# Reshaping a Minibinder for the Ferric Uptake Regulation Protein

The target was the ferric uptake regulation protein from Campylobacterales.

Target sequence: MENSQEMAFNIFLDSFKKNVSKVGFKNTIQKDYILKTLYLSKKHLTADDIFLEIKEKYNMSVGMATIYNAIKFLHEMHLVNLLNIGDGTIRYEFNHEIHHDHLICTNCSSIIEFTDEIIEEQQNTIAKKYDFYLKEHIMILYGICEKCQKVDSNS

Starting binder: SFAEEVRQGRLALMRFFFALGLRQFQSPAYKAASAARQRDIVARYREVMEDLLDPNDPSSVGIYNQFMRVSDIVLAHVDREDRADRRRRGLN

Backbone model:
Amino acid sequence: MENSQEMAFNIFLDSFKKNVSKVGFKNTIQKDYILKTLYLSKKHLTADDIFLEIKEKYNMSVGMATIYNAIKFLHEMHLVNLLNIGDGTIRYEFNHEIHHDHLICTNCSSIIEFTDEIIEEQQNTIAKKYDFYLKEHIMILYGICEKCQKVDSNS
Amino acid sequence: SFAEEVRQGRLALMRFFFALGLRQFQSPAYKAASAARQRDIVARYREVMEDLLDPNDPSSVGIYNQFMRVSDIVLAHVDREDRADRRRRGLN
């Protein structure tokens, strides 16, 4: 069980590192351990929890500034979710369900990322109507943005 | 199971690089780059999607096909801007 989960993560990490490098982003061993800690934890960790887990499990000391910078990057890329408990404590978790819908302008390629709860509910309603357990979806809406509509009306 | 966890990890990576690519294509650094550089950047993300594709997994195929369509739109825009820029430089 532990070996199986770590083996799956190692496959994930190898593919991640190969492809992150291919698109021109640097990867560090510190980011690898932060990502591993969040991936395997299955719970919401504070930055201090991440520091302690890496130190205890991997005998490695990763500075708090490095942890915060890595979390910021991973959150901007939607690999990490934030949970604000409301008392100033922020916790982090690996995002196993990276989920965004997109609006894309077919003329200028501008992109708007969105999530809409009503759309999510209707997708589940449709799945239930046809006796599906809905596991995931991808939705892209193709159209013409306001800026390009003004250009098209003048041409 | 191990196999399902590996599958979910692959799909998560496909979605991650999809989002990363789209954000990079909207970035100031990308927009300031030459048309040749822009094409190279998009090509690298298409290569990533090819590497991650599992043709036997309908979810993987779906993500792949959507990215290829989006990246085609992005490249068509690069081509249009490239042609417009060459015309501007040719006018003295």

Every structure and binding effect described here was predicted by computation, and none was measured in a laboratory.

## Helices 1, 3 and 4 of the binder

Let us begin with a candidate combining A19F, V48I and D51Y, which came out level with the start in the prediction. On helix 1, F19 reached the target's H78, I98 and H102. On helix 3, I48 kept valine's contacts with target N19 and K22, while Y51 traded a salt bridge to target K18 for packing against K18 and N19. Gains and losses may have cancelled, and the start remained the working design.

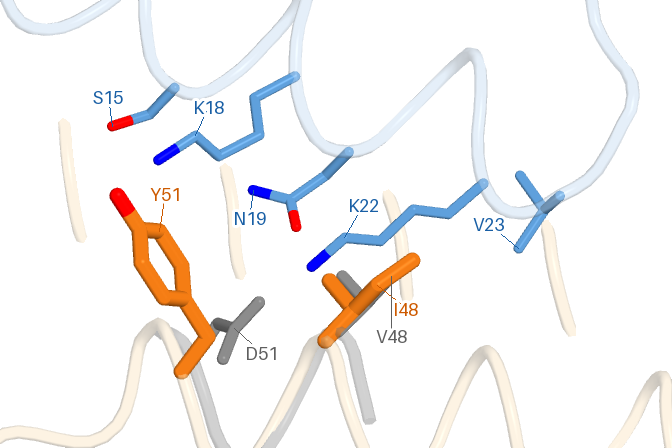
V48I and D51Y beside target K18, N19 and K22, with old side chains in gray, new ones in orange and target residues in blue. Throughout, dashed lines are the polar contacts of just the one model drawn; the discussion ignores those that don't recur across predictions.

With Q24G, Y45F and I63R, the modelled interface improved. Binder Q24 had only grazed the target, and glycine made no lasting contact. F45 lay against target V23, as tyrosine had. On helix 4, R63 kept the contact with target I138 and added a hydrogen bond to the backbone of H137, something an isoleucine side chain cannot do. We cannot divide the credit, but all three substitutions entered the working design.

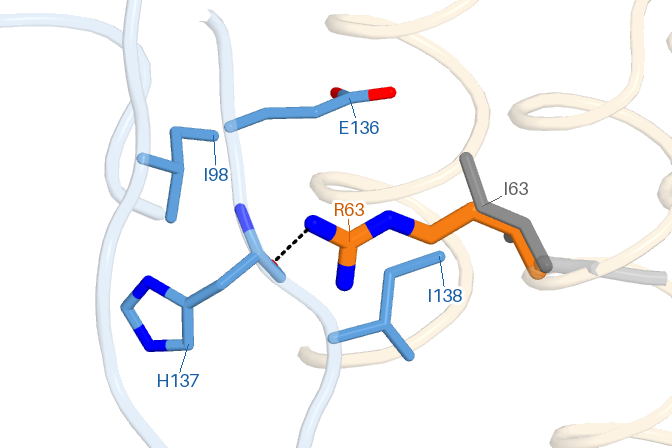
I63R with target I98, E136, H137 and I138.

## Helix 5 and the target's C108

H77F was predicted to be harmless, though no help. Either ring rested against target C108, so the contact apparently did not need histidine's polar nitrogens. Histidine stayed.

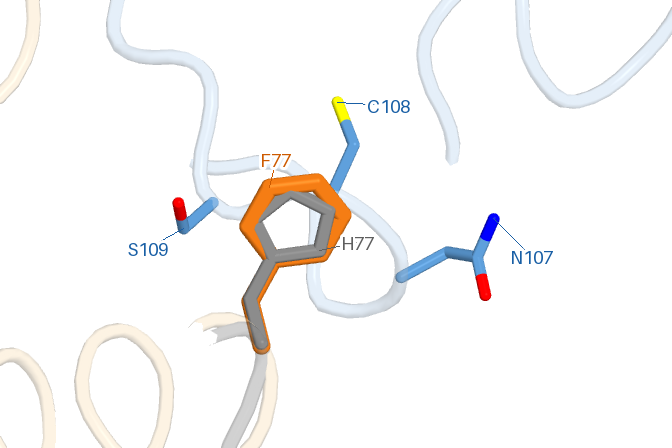
H77F near target N107, C108 and S109.

## The middle of binder helix 1

G9K came out far behind in the prediction and was dropped. Glycine had just brushed target F12, whereas lysine pressed against F12 and Y39 and hydrogen-bonded to Y39. But look further along the helix: binder F16 lost target F73, and binder R23 moved from target M77 to H78. A long, charged side chain in this space probably disturbed the seating of the helix.

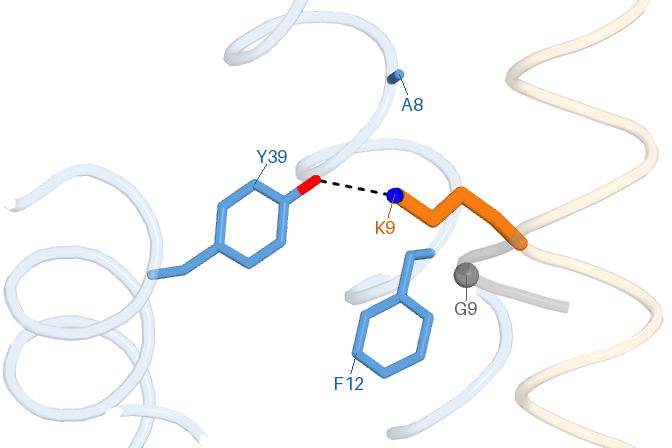
G9K with target A8, F12 and Y39.

The modelled interface deteriorated with L13Q, L20F and I73V. Q13 kept leucine's neighbours, target F12, S15 and F16, and added hydrogen bonds. F20 extended its position's contacts from target F25 and M77 to V23. On helix 4, however, the shorter V73 let go of target T106, S109 and Y142. That loss, or the extra bulk at position 20, could have been responsible. None of the three was kept.

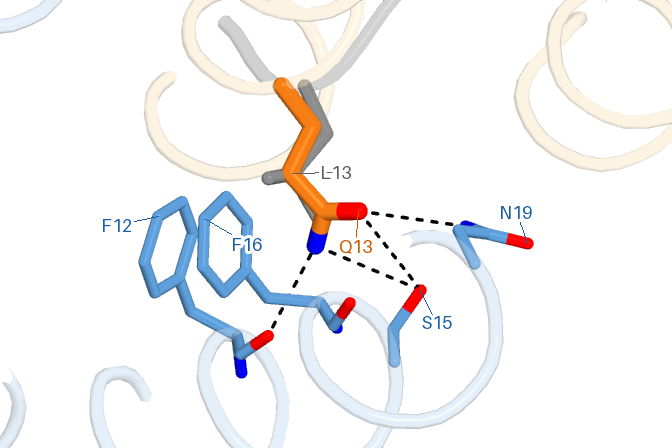
L13Q among target F12, S15, F16 and N19.

## The loop after binder helix 4

A76P was predicted to be helpful and joined the working design. Neither alanine nor proline held a steady contact with the target, yet the pose shifted. Binder Q8 and L11 now met target E97, and binder R15 left target I98 and hydrogen-bonded to the backbone of H78. Binder F18 and L22 lost target I140 and H102, respectively. Proline restricts the backbone, so it may have acted indirectly through the shape of the loop.

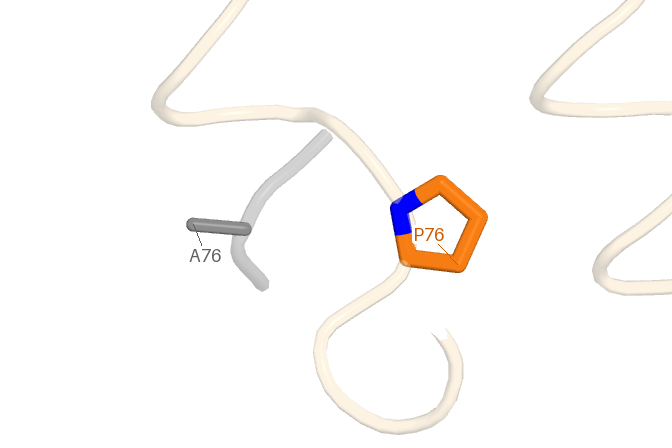
A76P, with the old binder laid onto the new pose and no target residue near enough to draw.

## Around the target's N19 and V23

The candidate carrying F45Y, V48L and Q66F fell behind in the prediction and was set aside. Restoring tyrosine at position 45 preserved the contact with target V23. L48 still touched target N19 but lost K22, and binder D51 gave up its hydrogen bond to N19 while gaining a salt bridge to K22. F66 lay against target Y133 without glutamine's hydrogen bond. These small losses may have added up.

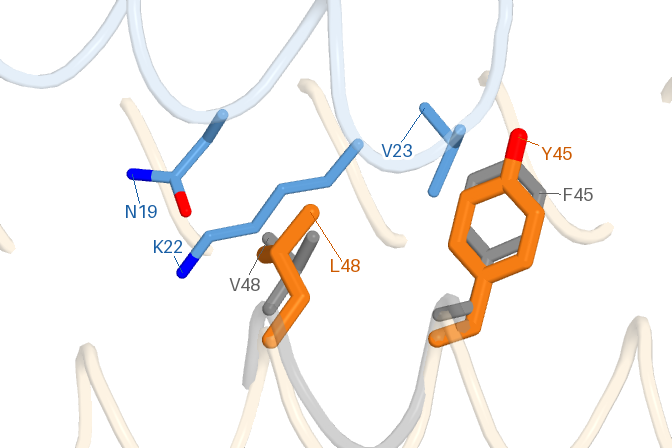
V48L and F45Y beside target N19, K22 and V23.

## The hydrophobic patch around the target's M77

A12P, F16L and F17I together were predicted to be very harmful, and the binder could no longer be placed with confidence. In the working design, binder F16 had nestled among target F16, F73, M77 and L79, with binder F17 against target N19, V20 and V23. This candidate removed both rings and put a proline inside helix 1, where it would interrupt backbone hydrogen bonding. Any of these changes might have done the damage, and all were discarded.

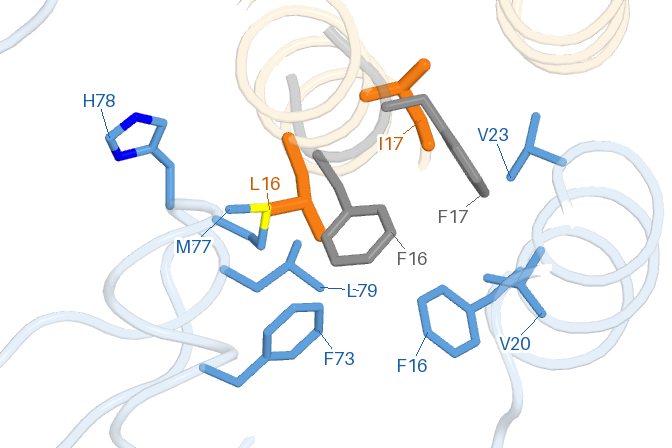
F16L and F17I, with the variant laid onto the earlier pose, near target F16, V20, V23, F73, M77 and L79.

With F16L, A19Y and L52T, the modelled interface deteriorated sharply. L16 retained target F16, M77 and L79 but fell short of F73. Where alanine had touched target M77, Y19 reached H78, I98, H100 and H102, and position 52 stayed marginal. The tyrosine's new contacts did not rescue the candidate, perhaps because leucine filled the hydrophobic patch less well. The working design stood.

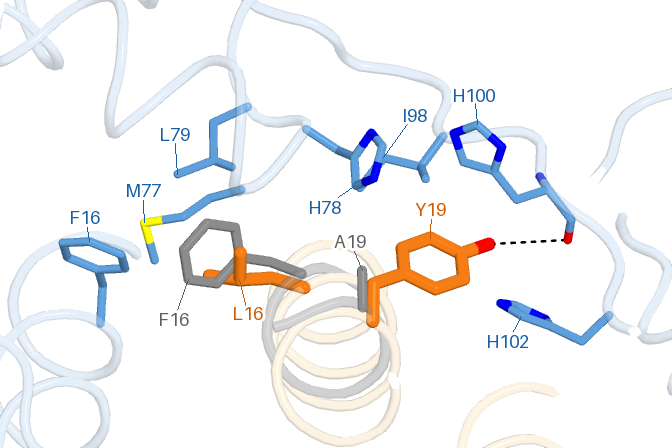
F16L and A19Y, with the old binder laid onto the new pose, near target F16, M77, H78, L79, I98 and H100.

## Along binder helix 1

For L13E, the prediction was about even, so leucine stayed. Glutamate still lay along target F12, S15 and F16, and it added hydrogen bonds to S15, N19 and the F16 backbone. Those polar partners may have offset the cost of bringing a charge beside aromatic rings.

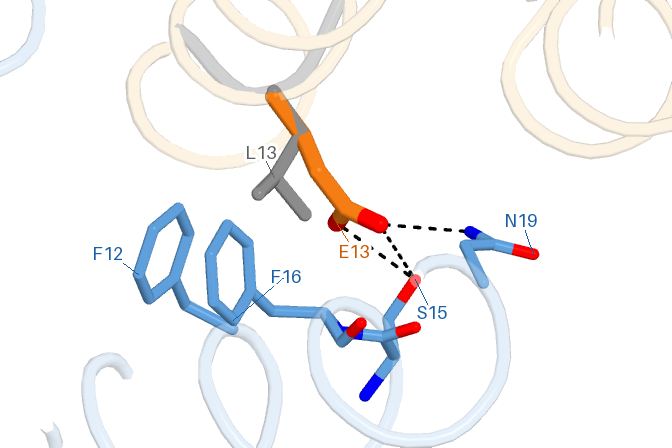
L13E with target F12, S15, F16 and N19.

L11I left the modelled interface about as good as before and was not adopted. Isoleucine lost leucine's contact with target E97, and binder Q8 and R15 lost their links to E97 too. We can infer that these contacts contributed little.

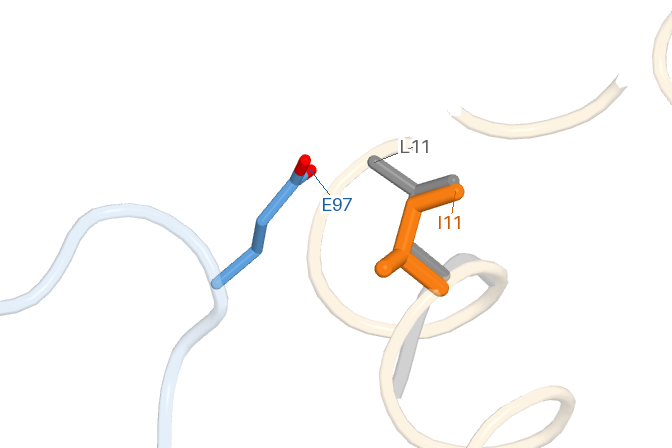
L11I and target E97.

R15G, too, was predicted to be harmless. Arginine had hydrogen-bonded to the backbones of target H78 and N95 and formed a salt bridge with E97, while glycine merely skimmed M77. Polar contacts can look impressive yet yield little, because water competes for them, and that may have happened here. With nothing gained, arginine remained.

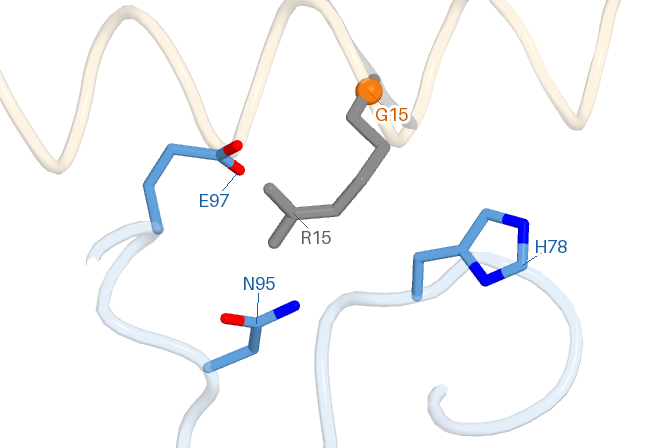
R15G near target H78, N95 and E97.

Near the start of the helix, F2L came out neither ahead nor behind in the prediction. Phenylalanine had covered target S4, M7, A8 and I11. Leucine kept M7 and A8, and its backbone hydrogen-bonded to S4. A smaller hydrophobic group seemed sufficient, though the working design kept its ring.

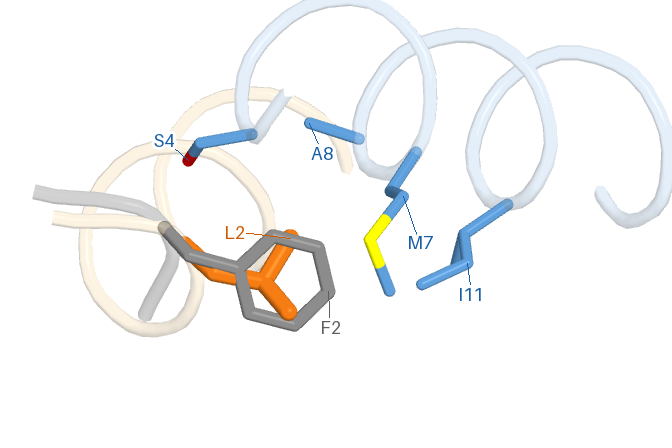
F2L against target S4, M7, A8 and I11.

R15M made little difference to the modelled interface and was not carried forward. Methionine preserved the packing against target H78 but none of arginine's hydrogen bonds or its salt bridge. As with glycine, the charge appeared dispensable.

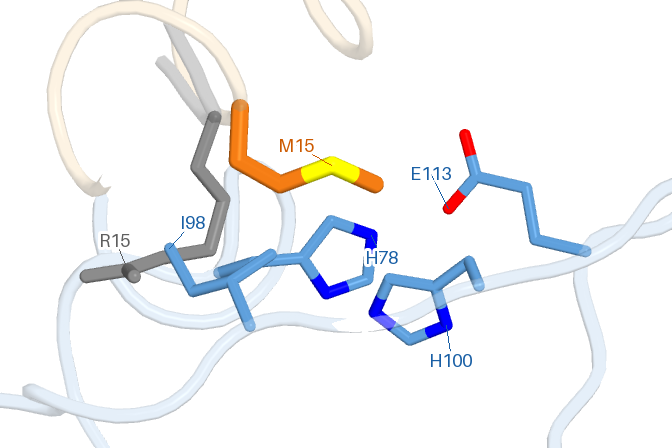
R15M, with the old binder laid onto the new pose, near target H78, I98, H100 and E113.

## Position 66 on binder helix 4

The Q66Y candidate finished roughly level in the prediction. Glutamine had hydrogen-bonded to target Y133. Tyrosine instead lay against target H102, I138 and I140, with hydrogen bonds to H102 and the M139 backbone. A longer list of contacts brought no predicted advantage, and glutamine stayed.

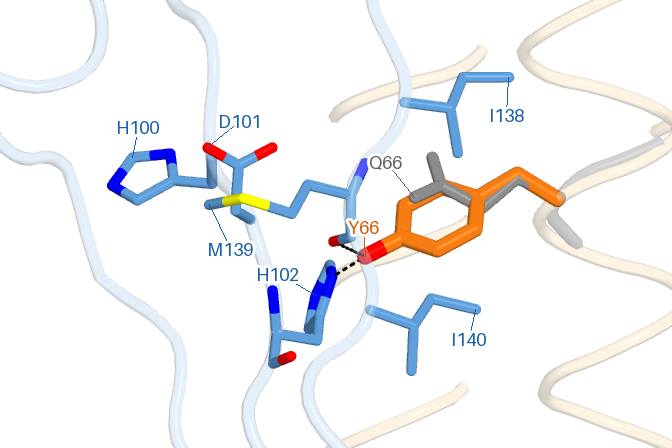
Q66Y, with the old binder laid onto the new pose, near target H102, I138, M139 and I140.

## Around the target's F12 and F16

L13R was predicted to be harmless, without displacing the working design. Arginine kept leucine's contacts with target F12, S15 and F16 and added a hydrogen bond to S15. Since either charge was tolerated here, the side chain's carbon stem probably mattered more than its tip.

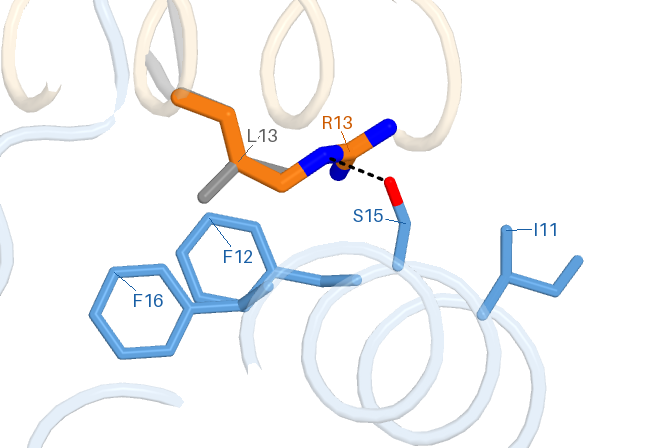
L13R with target I11, F12, S15 and F16.

L13T, F16L and Q66L came out far behind in the prediction and were rejected. The short T13 retained only target F12. L16 touched target F12, F16 and L79 but lost F73 and M77, and L66 exchanged target Y133 for I138 and I140. The pose shifted, and binder F2 and E5 lost contacts with the target's first helix. Smaller side chains at positions 13 and 16 may have loosened the hold of helix 1.

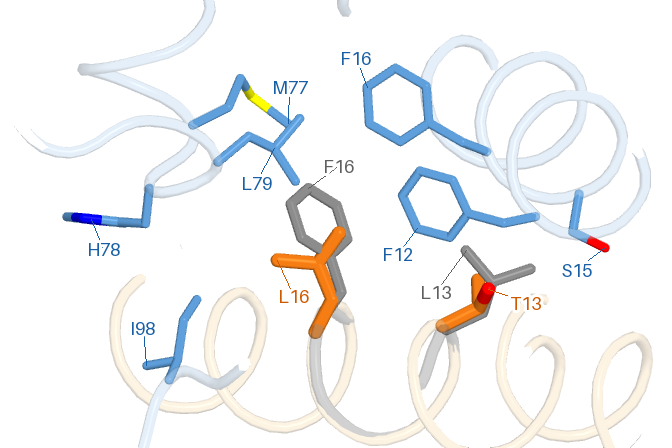
F16L and L13T, with the old binder laid onto the new pose, near target F12, S15, F16, M77 and L79.

Q8K, F16L and F45V were predicted to be strongly harmful, and were also left out. K8 lost glutamine's contacts with target E97 and I98, and V45 hardly reached target V23. In a shifted pose, L16 gained target I98 but again missed F73. Every candidate containing F16L fared very badly, which casts suspicion on it, although it was never tried alone.

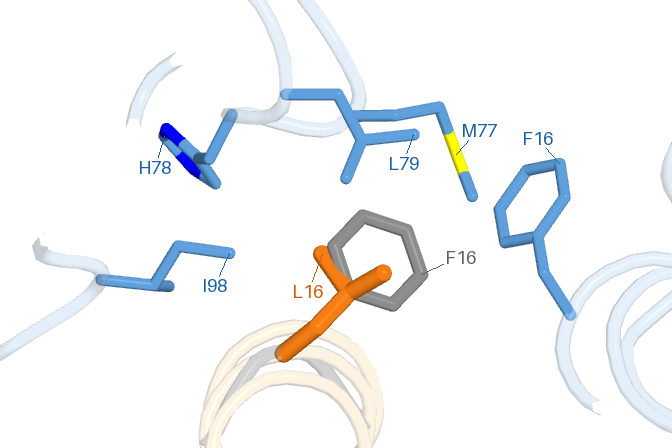
F16L, with the old binder laid onto the new pose, near target F16, M77, L79 and I98.

## What this target wants from a binder

The best design carried Q24G, Y45F, I63R and A76P. It came out far ahead of the start in the prediction, with a confidently modelled interface in which binder R63 now formed a salt bridge with target E97.

Final binder: SFAEEVRQGRLALMRFFFALGLRGFQSPAYKAASAARQRDIVARFREVMEDLLDPNDPSSVGRYNQFMRVSDIVLPHVDREDRADRRRRGLN

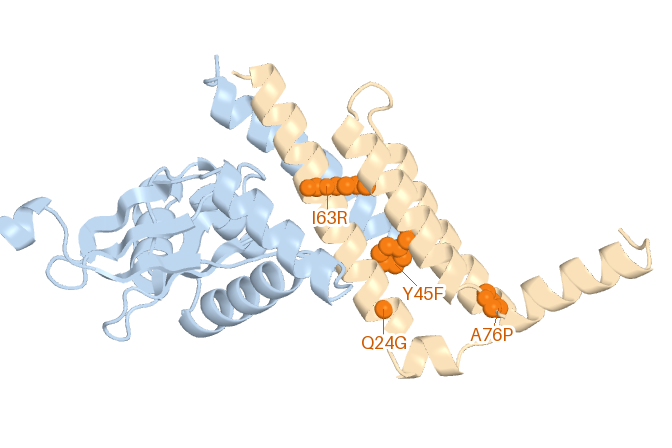
The whole final complex, with the target in pale blue, the binder in pale orange and side chains that differ from the start as orange spheres.

The predictions favor a helix laid along the target's hydrophobic surface. Its likely anchor was binder F16, a large ring among target F16, F73, M77 and L79, flanked by binder F17 against target V20 and V23 and binder L20 against target F25, F73 and M77. From helix 3, binder F45 and V48 added nonpolar contacts with target V23 and K22. Proline was favored at binder loop position 76, apparently for its effect on shape.

Elsewhere the binder had more freedom. Position 13 accepted leucine, glutamate or arginine, all long enough to span target F12, S15 and F16. Position 2 took either hydrophobic residue tried, position 66 took glutamine or tyrosine, and position 15 needed no charge.

The predictions argue most directly against replacing binder G9 with a long, charged residue such as lysine. From combined substitutions, they also caution against shrinking binder F16 or putting proline inside helix 1. Extra peripheral contacts alone brought little, so the predictions favor preserving the close hydrophobic fit of that helix first.